Client: The target is a helix-turn-helix protein from Paenibacillus: MSHPLSINLEQQKLLASALRVKLLHALKDTPRTVKQISVQLEETPGNVHYHLKRLLEGKLVEIVETRELNGIVEKYYKSVATVFHSRSHPRPGVETRLLLSAEEALQLKQEFVELLGKWEERTSLRKREPDHRDLLINVDIVPAEEGH

The starting design is a 94-residue minibinder: QINIKYLKLNFEPLPEKATLSEVADKIRAEIRKQVDAESITISAEKIQDGDERYISANADVKLKDGRKLDLFIFFLFDEKTKTYSVTNFHPEEQ

Predicted structure:
Amino acid sequence: MSHPLSINLEQQKLLASALRVKLLHALKDTPRTVKQISVQLEETPGNVHYHLKRLLEGKLVEIVETRELNGIVEKYYKSVATVFHSRSHPRPGVETRLLLSAEEALQLKQEFVELLGKWEERTSLRKREPDHRDLLINVDIVPAEEGH
Amino acid sequence: QINIKYLKLNFEPLPEKATLSEVADKIRAEIRKQVDAESITISAEKIQDGDERYISANADVKLKDGRKLDLFIFFLFDEKTKTYSVTNFHPEEQ
């Protein structure tokens, strides 16, 4: 059985970009070139290429085929398959492992509750606008499996 | 101190036959006009994807004050002029 996706802090920062998340999903099942992605996402080739390089450096995307003729390169990109494993929602989850005391774990849980509470209060009286989405936020803090 | 938000590199269009070494040299020269770099490492590649041609480059710049920059430079080929022109530039501090 494959392990759940483990995303380090650097990879978490990469997933903060809506465009990079769109790129990952566009590359989930089918390898694609920059041009194909640019057309599909209606983005410029330069923007696509920039964000693909960031994803490649972060090991969230890989090159699965390369063609080269006279110094001209055509590359096909695909999302790393494990990026989509193990979460109950349709997009990549985020995990990290922390060595915490019981007191620190309680404090961390409290900080998440406070953060979510602030967002709920901030948006509680808001009138629905066409660009709003109804989002469900789930934070899981669980013991890591032993045996490593 | 250099404010990364206002960093601008000015490139004349590159000829169709520019080699990757020539591209790297022009990028290096332009960077040195703007910042006092201890080292500059450049990777660049020519890409053709259907009927579109690009040059994509990254420059890893170490400043004498110890700061590190990653500069992304992207050139798009214009069939009418037969030249590569910069269309994207993304400076980031590491």
């Amino acid at each position: 059985m494959s392990h759940p996706l483990s995303i380090n802090l650097e990879q978490q920062k990469l997933l903060a970009s809506a465009l990079r998340v769109k790129l990952l999903h566009a590359l989930k099942d089918t390898p694609r070139t920059v041009k194909q992605i640019s057309v599909q996402l209606e983005e410029t080739p330069g923007n696509v290429h920039y964000h693909l390089k960031r994803l490649l450096e972060g090991k969230l995307v890989e090159i699965v085929e390369t063609r080269e003729l006279n110094g001209i390169v055509e590359k096909y990109y695909k999302s790393v398959a494990t990026v989509f494993h193990s979460r109950s929602h349709p997009r990549p989850g985020v995990e990290t492992r922390l060595l915490l005391s019981a007191e620190e774990a309680l404090q961390l849980k409290q900080e998440f509750v406070e953060l979510l509470g602030k967002w709920e209060e901030r948006t509680s009286l808001r009138k629905r606008e066409p660009d709003h989405r109804d989002l469900l936020i789930n934070v899981d803090i669980v013991p890591a499996e032993e045996g490593h | 101190q250099i404010n990364i938000k206002y960093l601008k590199l000015n490139f004349e269009p590159l000829p169709e036959k520019a080699t990757l070494s020539e591209v790297a040299d022009k990028i290096r020269a332009e960077i040195r006009k703007q910042v006092d770099a201890e080292s500059i490492t450049i990777s660049a590649e020519k890409i053709q994807d259907g009927d579109e041609r690009y040059i994509s480059a990254n420059a890893d710049v170490k400043l004498k004050d110890g700061r590190k920059l990653d500069l992304f430079i992207f050139f798009l080929f214009d069939e009418k002029t037969k030249t590569y022109s910069v269309t994207n530039f993304h400076p980031e501090e590491q």

How does it sit on the target?

Consultant: Every structure and outcome here is a computer prediction, with no laboratory measurement behind it. Four binder strands face the target. On the first, Glu45 forms a salt bridge with target Lys75. On the second, Ser56 hydrogen-bonds to target His49 and Lys53, and Asn58 to that same lysine. On the third, Phe72 and Phe74 lie against a target helix. On the fourth, Asn88 rests on target Gly46, His90 meets target Tyr50, and Glu92 pairs with target Arg54.

Client: What happens with Ile47→Glu + Phe74→Ser in the binder? Ile47 grazes target His49 and Val73, while Phe74 covers target Pro45, Gly46 and His49.

Consultant: Predicted affinity is lower, and the binder has no reliable placement. Serine probably cannot cover the helix as the ring does, though the glutamate may also contribute. The starting design remains the parent, the best so far and the basis for further substitutions.

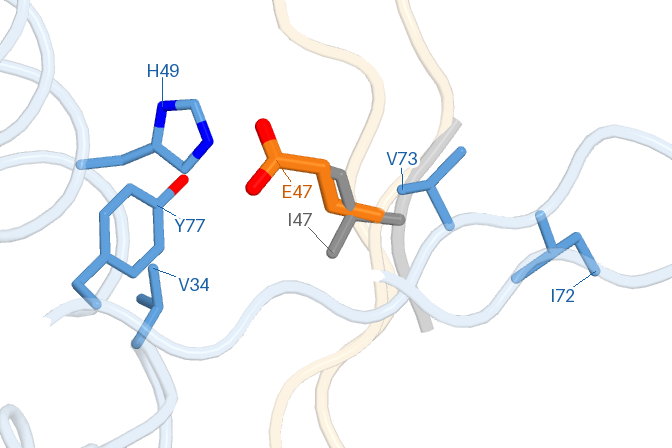
Ile47→Glu laid onto the parent's pose near target Val34, His49, Ile72 and Val73, with the old side chain gray, the new one orange and target residues blue. Dashes in these pictures mark polar contacts in a single prediction; the text counts only contacts that most of the models share.

Client: And Lys46→Gln + Ser56→Asp? Lys46 has no consistent partner, and Ser56 bonds to target His49 and Lys53.

Consultant: Predicted affinity is about the same, so the parent stays. Gln46 brushes target Val73. Asp56 hydrogen-bonds to and rests against target His49, but loses the bond to target Lys53 and forms no salt bridge with it, so its charge apparently adds little.

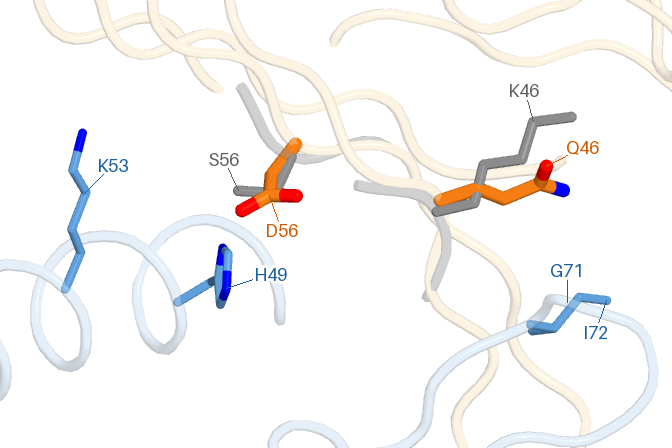
Lys46→Gln + Ser56→Asp with target His49, Lys53, Gly71 and Ile72.

Client: What about Lys46→Leu alone, at that same unengaged first-strand position?

Consultant: The complex is predicted to be about as stable as before, and the substitution is not kept. Like glutamine, leucine only skims target Val73, probably burying too little surface to matter.

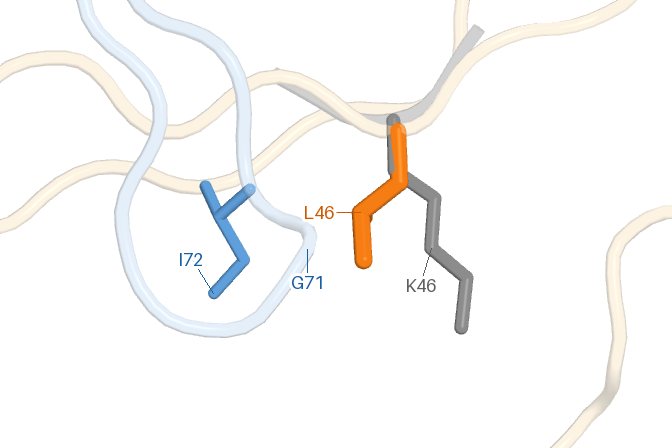
Lys46→Leu beside target Gly71 and Ile72.

Client: Binder Phe74 lies over target Pro45, Gly46 and His49. What is the effect of Phe74→His?

Consultant: Predicted affinity is lower, so the parent keeps phenylalanine. This design has no dependable pose from which to read new contacts. Histidine is still a ring, but it is smaller and more polar, and probably a poorer match for the nonpolar surface that proline and glycine present.

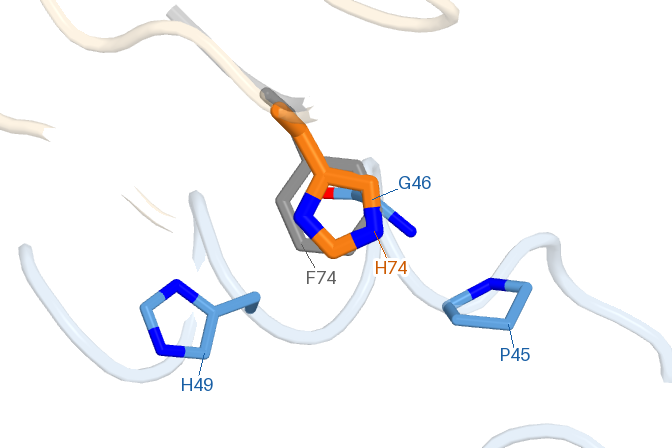
Phe74→His with target Pro45, Gly46 and His49.

Client: Back on the first strand, Gln48 lies against target Ile72. How does Gln48→Tyr fare?

Consultant: It leaves predicted affinity essentially unchanged, and the parent stands. Tyrosine rests on the same isoleucine, so the ring seems to do only what glutamine already does.

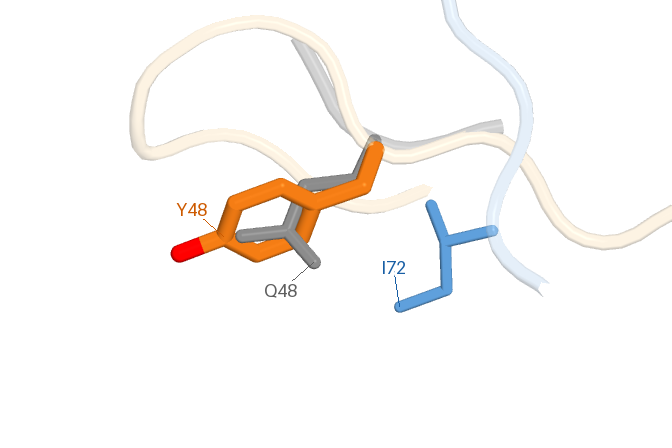
Gln48→Tyr next to target Ile72.

Client: Take Ile47→Asn + Glu52→Tyr. Ile47 lightly meets target His49 and Val73, and second-strand Glu52 just reaches target Lys35 and Pro45.

Consultant: This design is about level with the parent in predicted affinity and is set aside. Tyr52 settles against target Lys35 and Pro45, while Asn47 grazes target Val73 and Lys75. Target Lys53 gains packing from binder Asn58 but loses its hydrogen bond to binder Ser56. The gains and losses may cancel.

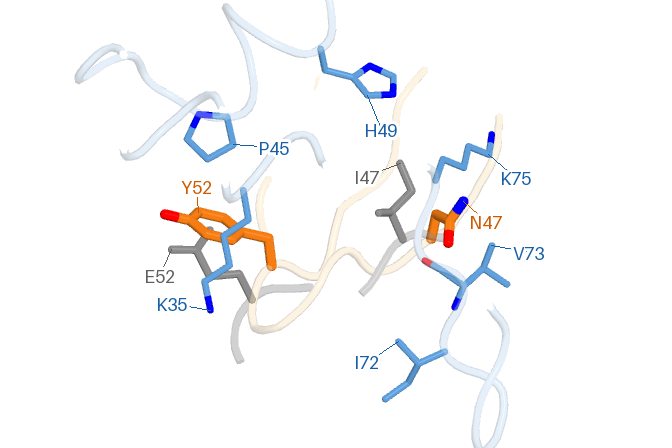
Ile47→Asn + Glu52→Tyr with target Lys35, Pro45, His49, Val73 and Lys75.

Client: Binder Glu45 has the salt bridge with target Lys75. What does Glu45→Tyr do?

Consultant: It is predicted to destabilize the complex and is dropped. No clear arrangement emerges, but a neutral ring cannot replace a charge pair, which is the likely cost.

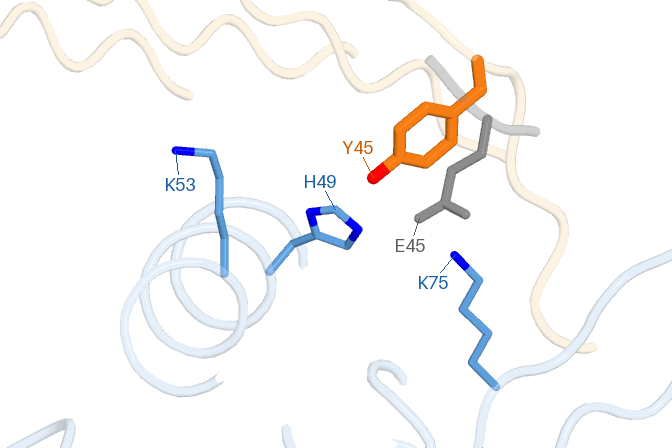
Glu45→Tyr near target His49, Lys53 and Lys75.

Client: And Ala57→Arg, on the second strand, where alanine makes faint contact with target Lys53?

Consultant: Predicted affinity is lower, so alanine stays. The placement is too uncertain for contacts to explain this. A long, positive side chain might disturb the strand or repel that lysine.

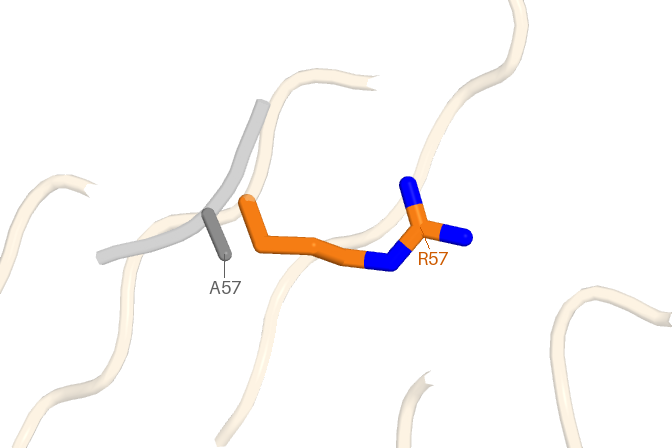
Ala57→Arg, with no target residue close enough to be drawn.

Client: On the fourth strand, His90 leans on target Tyr50. What comes of His90→Tyr?

Consultant: Predicted affinity is higher, and this design becomes the parent. Tyr90 keeps the contact with target Tyr50 and adds a hydrogen bond to target Asn47. The longer, hydroxyl-tipped ring seems suited to serving both helix residues at once.

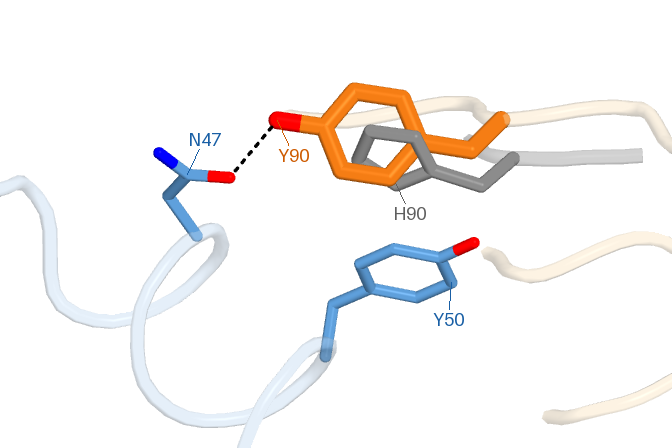
His90→Tyr with target Asn47 and Tyr50.

Client: How about Ser43→Asp + Asp49→Ser, both on the first strand? Ser43 has no lasting target contact. Asp49 hydrogen-bonds to target Thr33 and the backbone of target Val34 and Lys35, close to target Glu74.

Consultant: The pair is predicted to stabilize the complex, and both carry forward. Ser49 still bonds to target Thr33 and the Lys35 backbone, while Asp43 finds no partner. Binder Glu52 gains a salt bridge with target Lys35, and binder Ser56 loses its bond to target Lys53. Removing a negative charge beside target Glu74 plausibly helps, although neither substitution is tested alone.

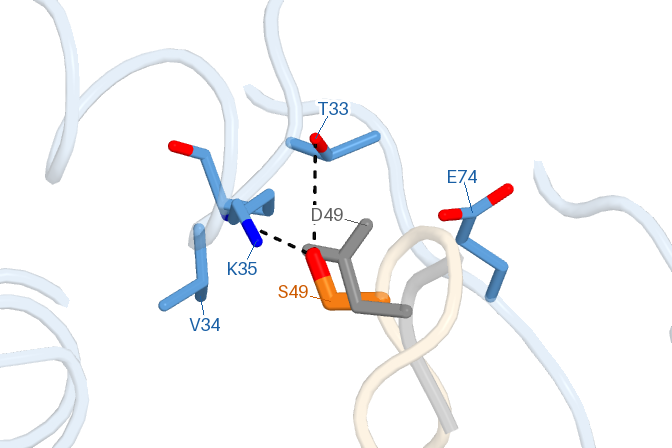
Asp49→Ser among target Thr33, Val34, Lys35 and Glu74.

Client: Binder Gln48 now rests on target Leu69 and Ile72. What about Gln48→Arg?

Consultant: This design has higher predicted affinity and takes over as parent. Arg48 keeps both contacts, lies along target Glu74 and forms a salt bridge with it, and makes a backbone-to-backbone hydrogen bond with target Val73. Since tyrosine makes little difference in the earlier parent, charge and reach probably matter more than bulk.

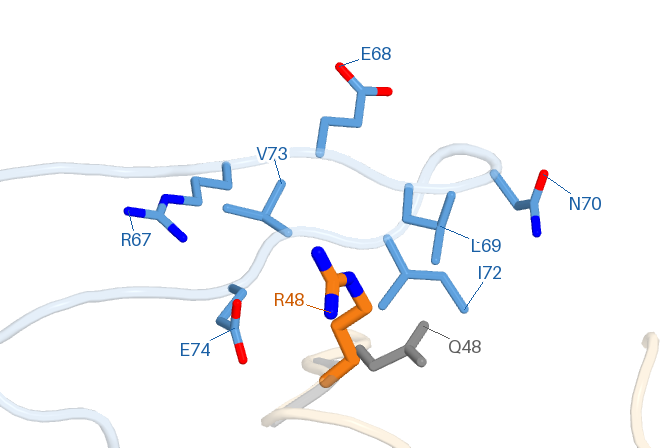
Gln48→Arg with target Leu69, Ile72, Val73 and Glu74.

Client: What if Glu45, still paired with target Lys75, takes the substitution Glu45→Ser?

Consultant: Predicted affinity is far lower, with no trustworthy pose, so glutamate stays. A large neutral residue and a small one both fall short here, which suggests that the negative charge is what counts.

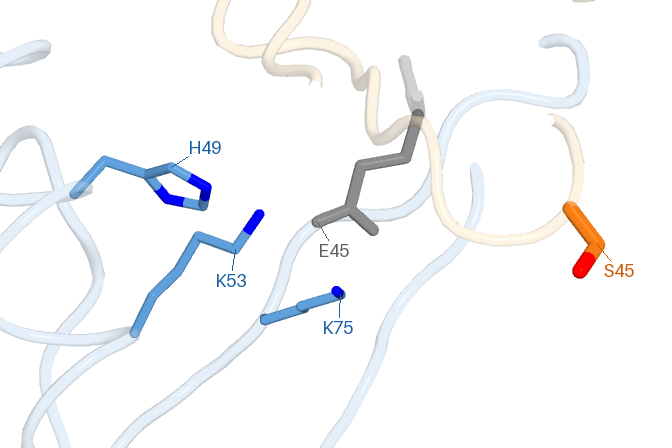
Glu45→Ser laid onto the parent's pose near target His49, Lys53 and Lys75.

Client: Second-strand Tyr54 sits against target Val34 and Pro45. How does Tyr54→Met compare?

Consultant: It is predicted to destabilize the complex and is not kept. Methionine only brushes those two residues. A flexible chain probably fills this nonpolar patch less well than a broad ring.

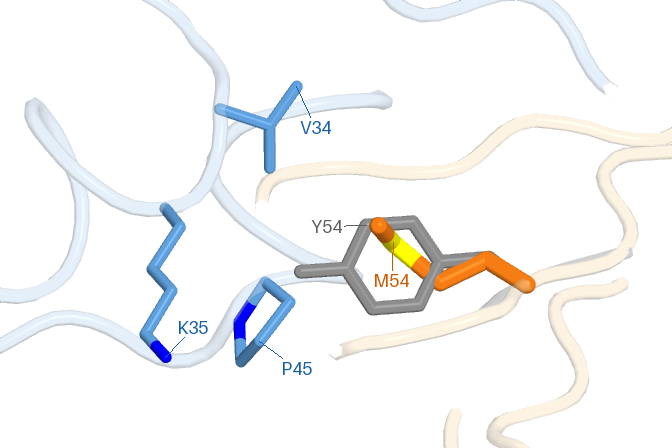
Tyr54→Met beside target Val34, Lys35 and Pro45.

Client: And Glu92→Pro? In this parent, Glu92 only lightly contacts target Tyr50 and Arg54.

Consultant: Predicted affinity falls sharply, and the parent stands. Pro92 has no regular target contact. Binder Phe72 gains packing against target Lys53, while binder Tyr54 loses its packing against target Val34. These changes hardly explain so large a drop; proline, which lacks a backbone NH, may distort the fourth strand.

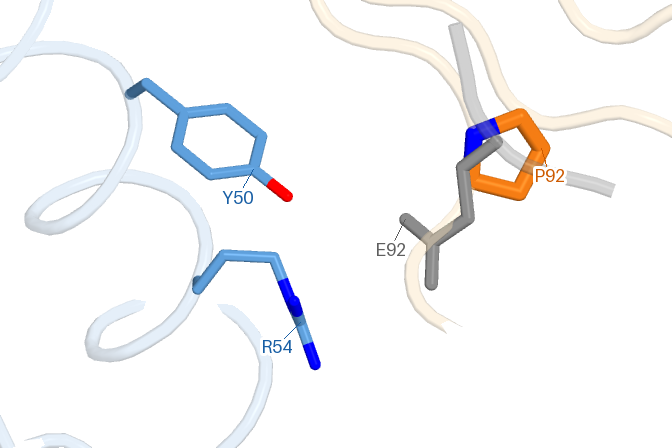
Glu92→Pro near target Tyr50 and Arg54.

Client: What about Glu52→Asp + Arg67→Gln? Glu52 lies along target Lys35 and pairs with its charge, while Arg67, on the binder's third strand, has no regular partner on the target.

Consultant: Together they are predicted to destabilize the complex greatly, so neither is kept. Asp52 retains the salt bridge but loses the packing, and Gln67 remains unengaged. The shorter acid may fit less snugly, but an indirect effect of losing binder Arg67 cannot be excluded.

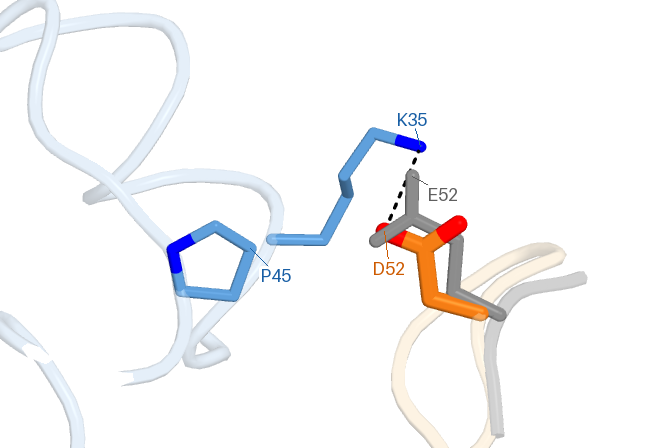
Glu52→Asp with target Lys35 and Pro45.

Client: Consider Tyr54→Phe + Phe72→Ser. Tyr54 covers target Val34 and Pro45, and Phe72 meets target Tyr50.

Consultant: Predicted affinity is much lower, leaving the parent in place. Phe54 shifts to target His49, while Ser72 still touches target Tyr50. Binder Asn58 loses its hydrogen bond to target Lys53, and binder Ser49 gains one to the target's Val34 backbone. Either the displaced ring or the missing one could be responsible.

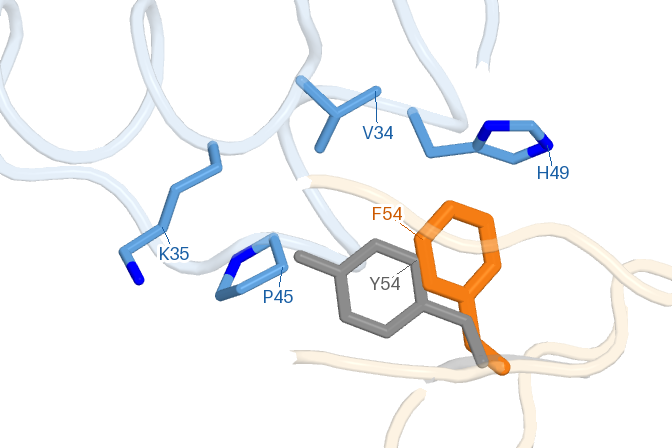
Tyr54→Phe among target Val34, Lys35, Pro45 and His49.

Client: And Ile4→Val + Arg53→Tyr? Ile4 is in a loop without consistent target contact, and second-strand Arg53 rests on target Ile72.

Consultant: Predicted affinity is higher, and both join the parent. Val4 remains unengaged, and Tyr53 lies against target Ile72. An aromatic face may suit that nonpolar side chain better than arginine does, but the contacts do not settle which substitution helps.

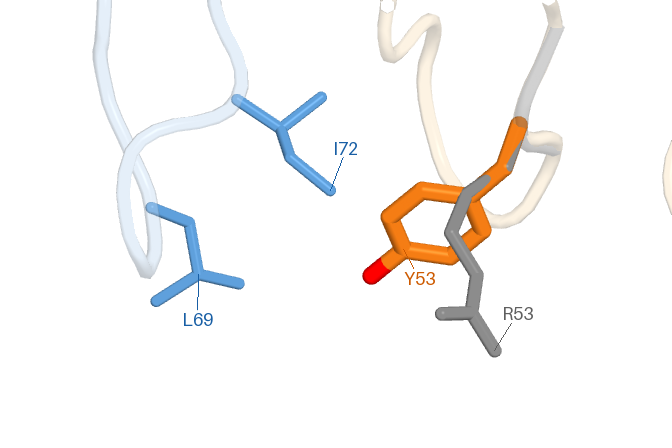
Arg53→Tyr beside target Leu69 and Ile72.

Client: Which design is best overall?

Consultant: The one carrying Ile4→Val + Ser43→Asp + Gln48→Arg + Asp49→Ser + Arg53→Tyr + His90→Tyr. Its predicted affinity is far higher than the starting design's, and its interface is modelled with confidence. Its sequence is: QINVKYLKLNFEPLPEKATLSEVADKIRAEIRKQVDAESITIDAEKIRSGDEYYISANADVKLKDGRKLDLFIFFLFDEKTKTYSVTNFYPEEQ

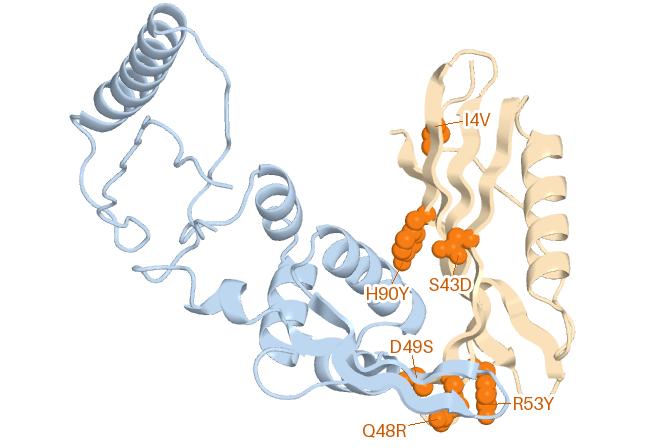
The final complex, with the target pale blue, the binder pale orange and side chains that differ from the start as orange spheres.

Client: So what does this target want from a binder?

Consultant: The predictions favor complementary charges on the first two strands: Glu45 for target Lys75, Arg48 for target Glu74, and Glu52 for target Lys35. At binder position 49, a small, neutral hydrogen-bonding residue appears to suit target Thr33 and the nearby backbone.

They also favor binder rings on the target's helical surfaces: Tyr54 on target Val34 and Pro45, Phe74 over target Pro45, Gly46 and His49, and Tyr90 spanning target Asn47 and Tyr50. Support for binder Ser49, Glu52, Tyr53 and Phe72 is less direct, because their substitutions come only in pairs. Binder position 46 seems tolerant.

The predictions argue against neutralizing binder Glu45, replacing Tyr54 with a flexible chain, making Phe74 smaller and more polar, or placing arginine at 57 or proline at 92.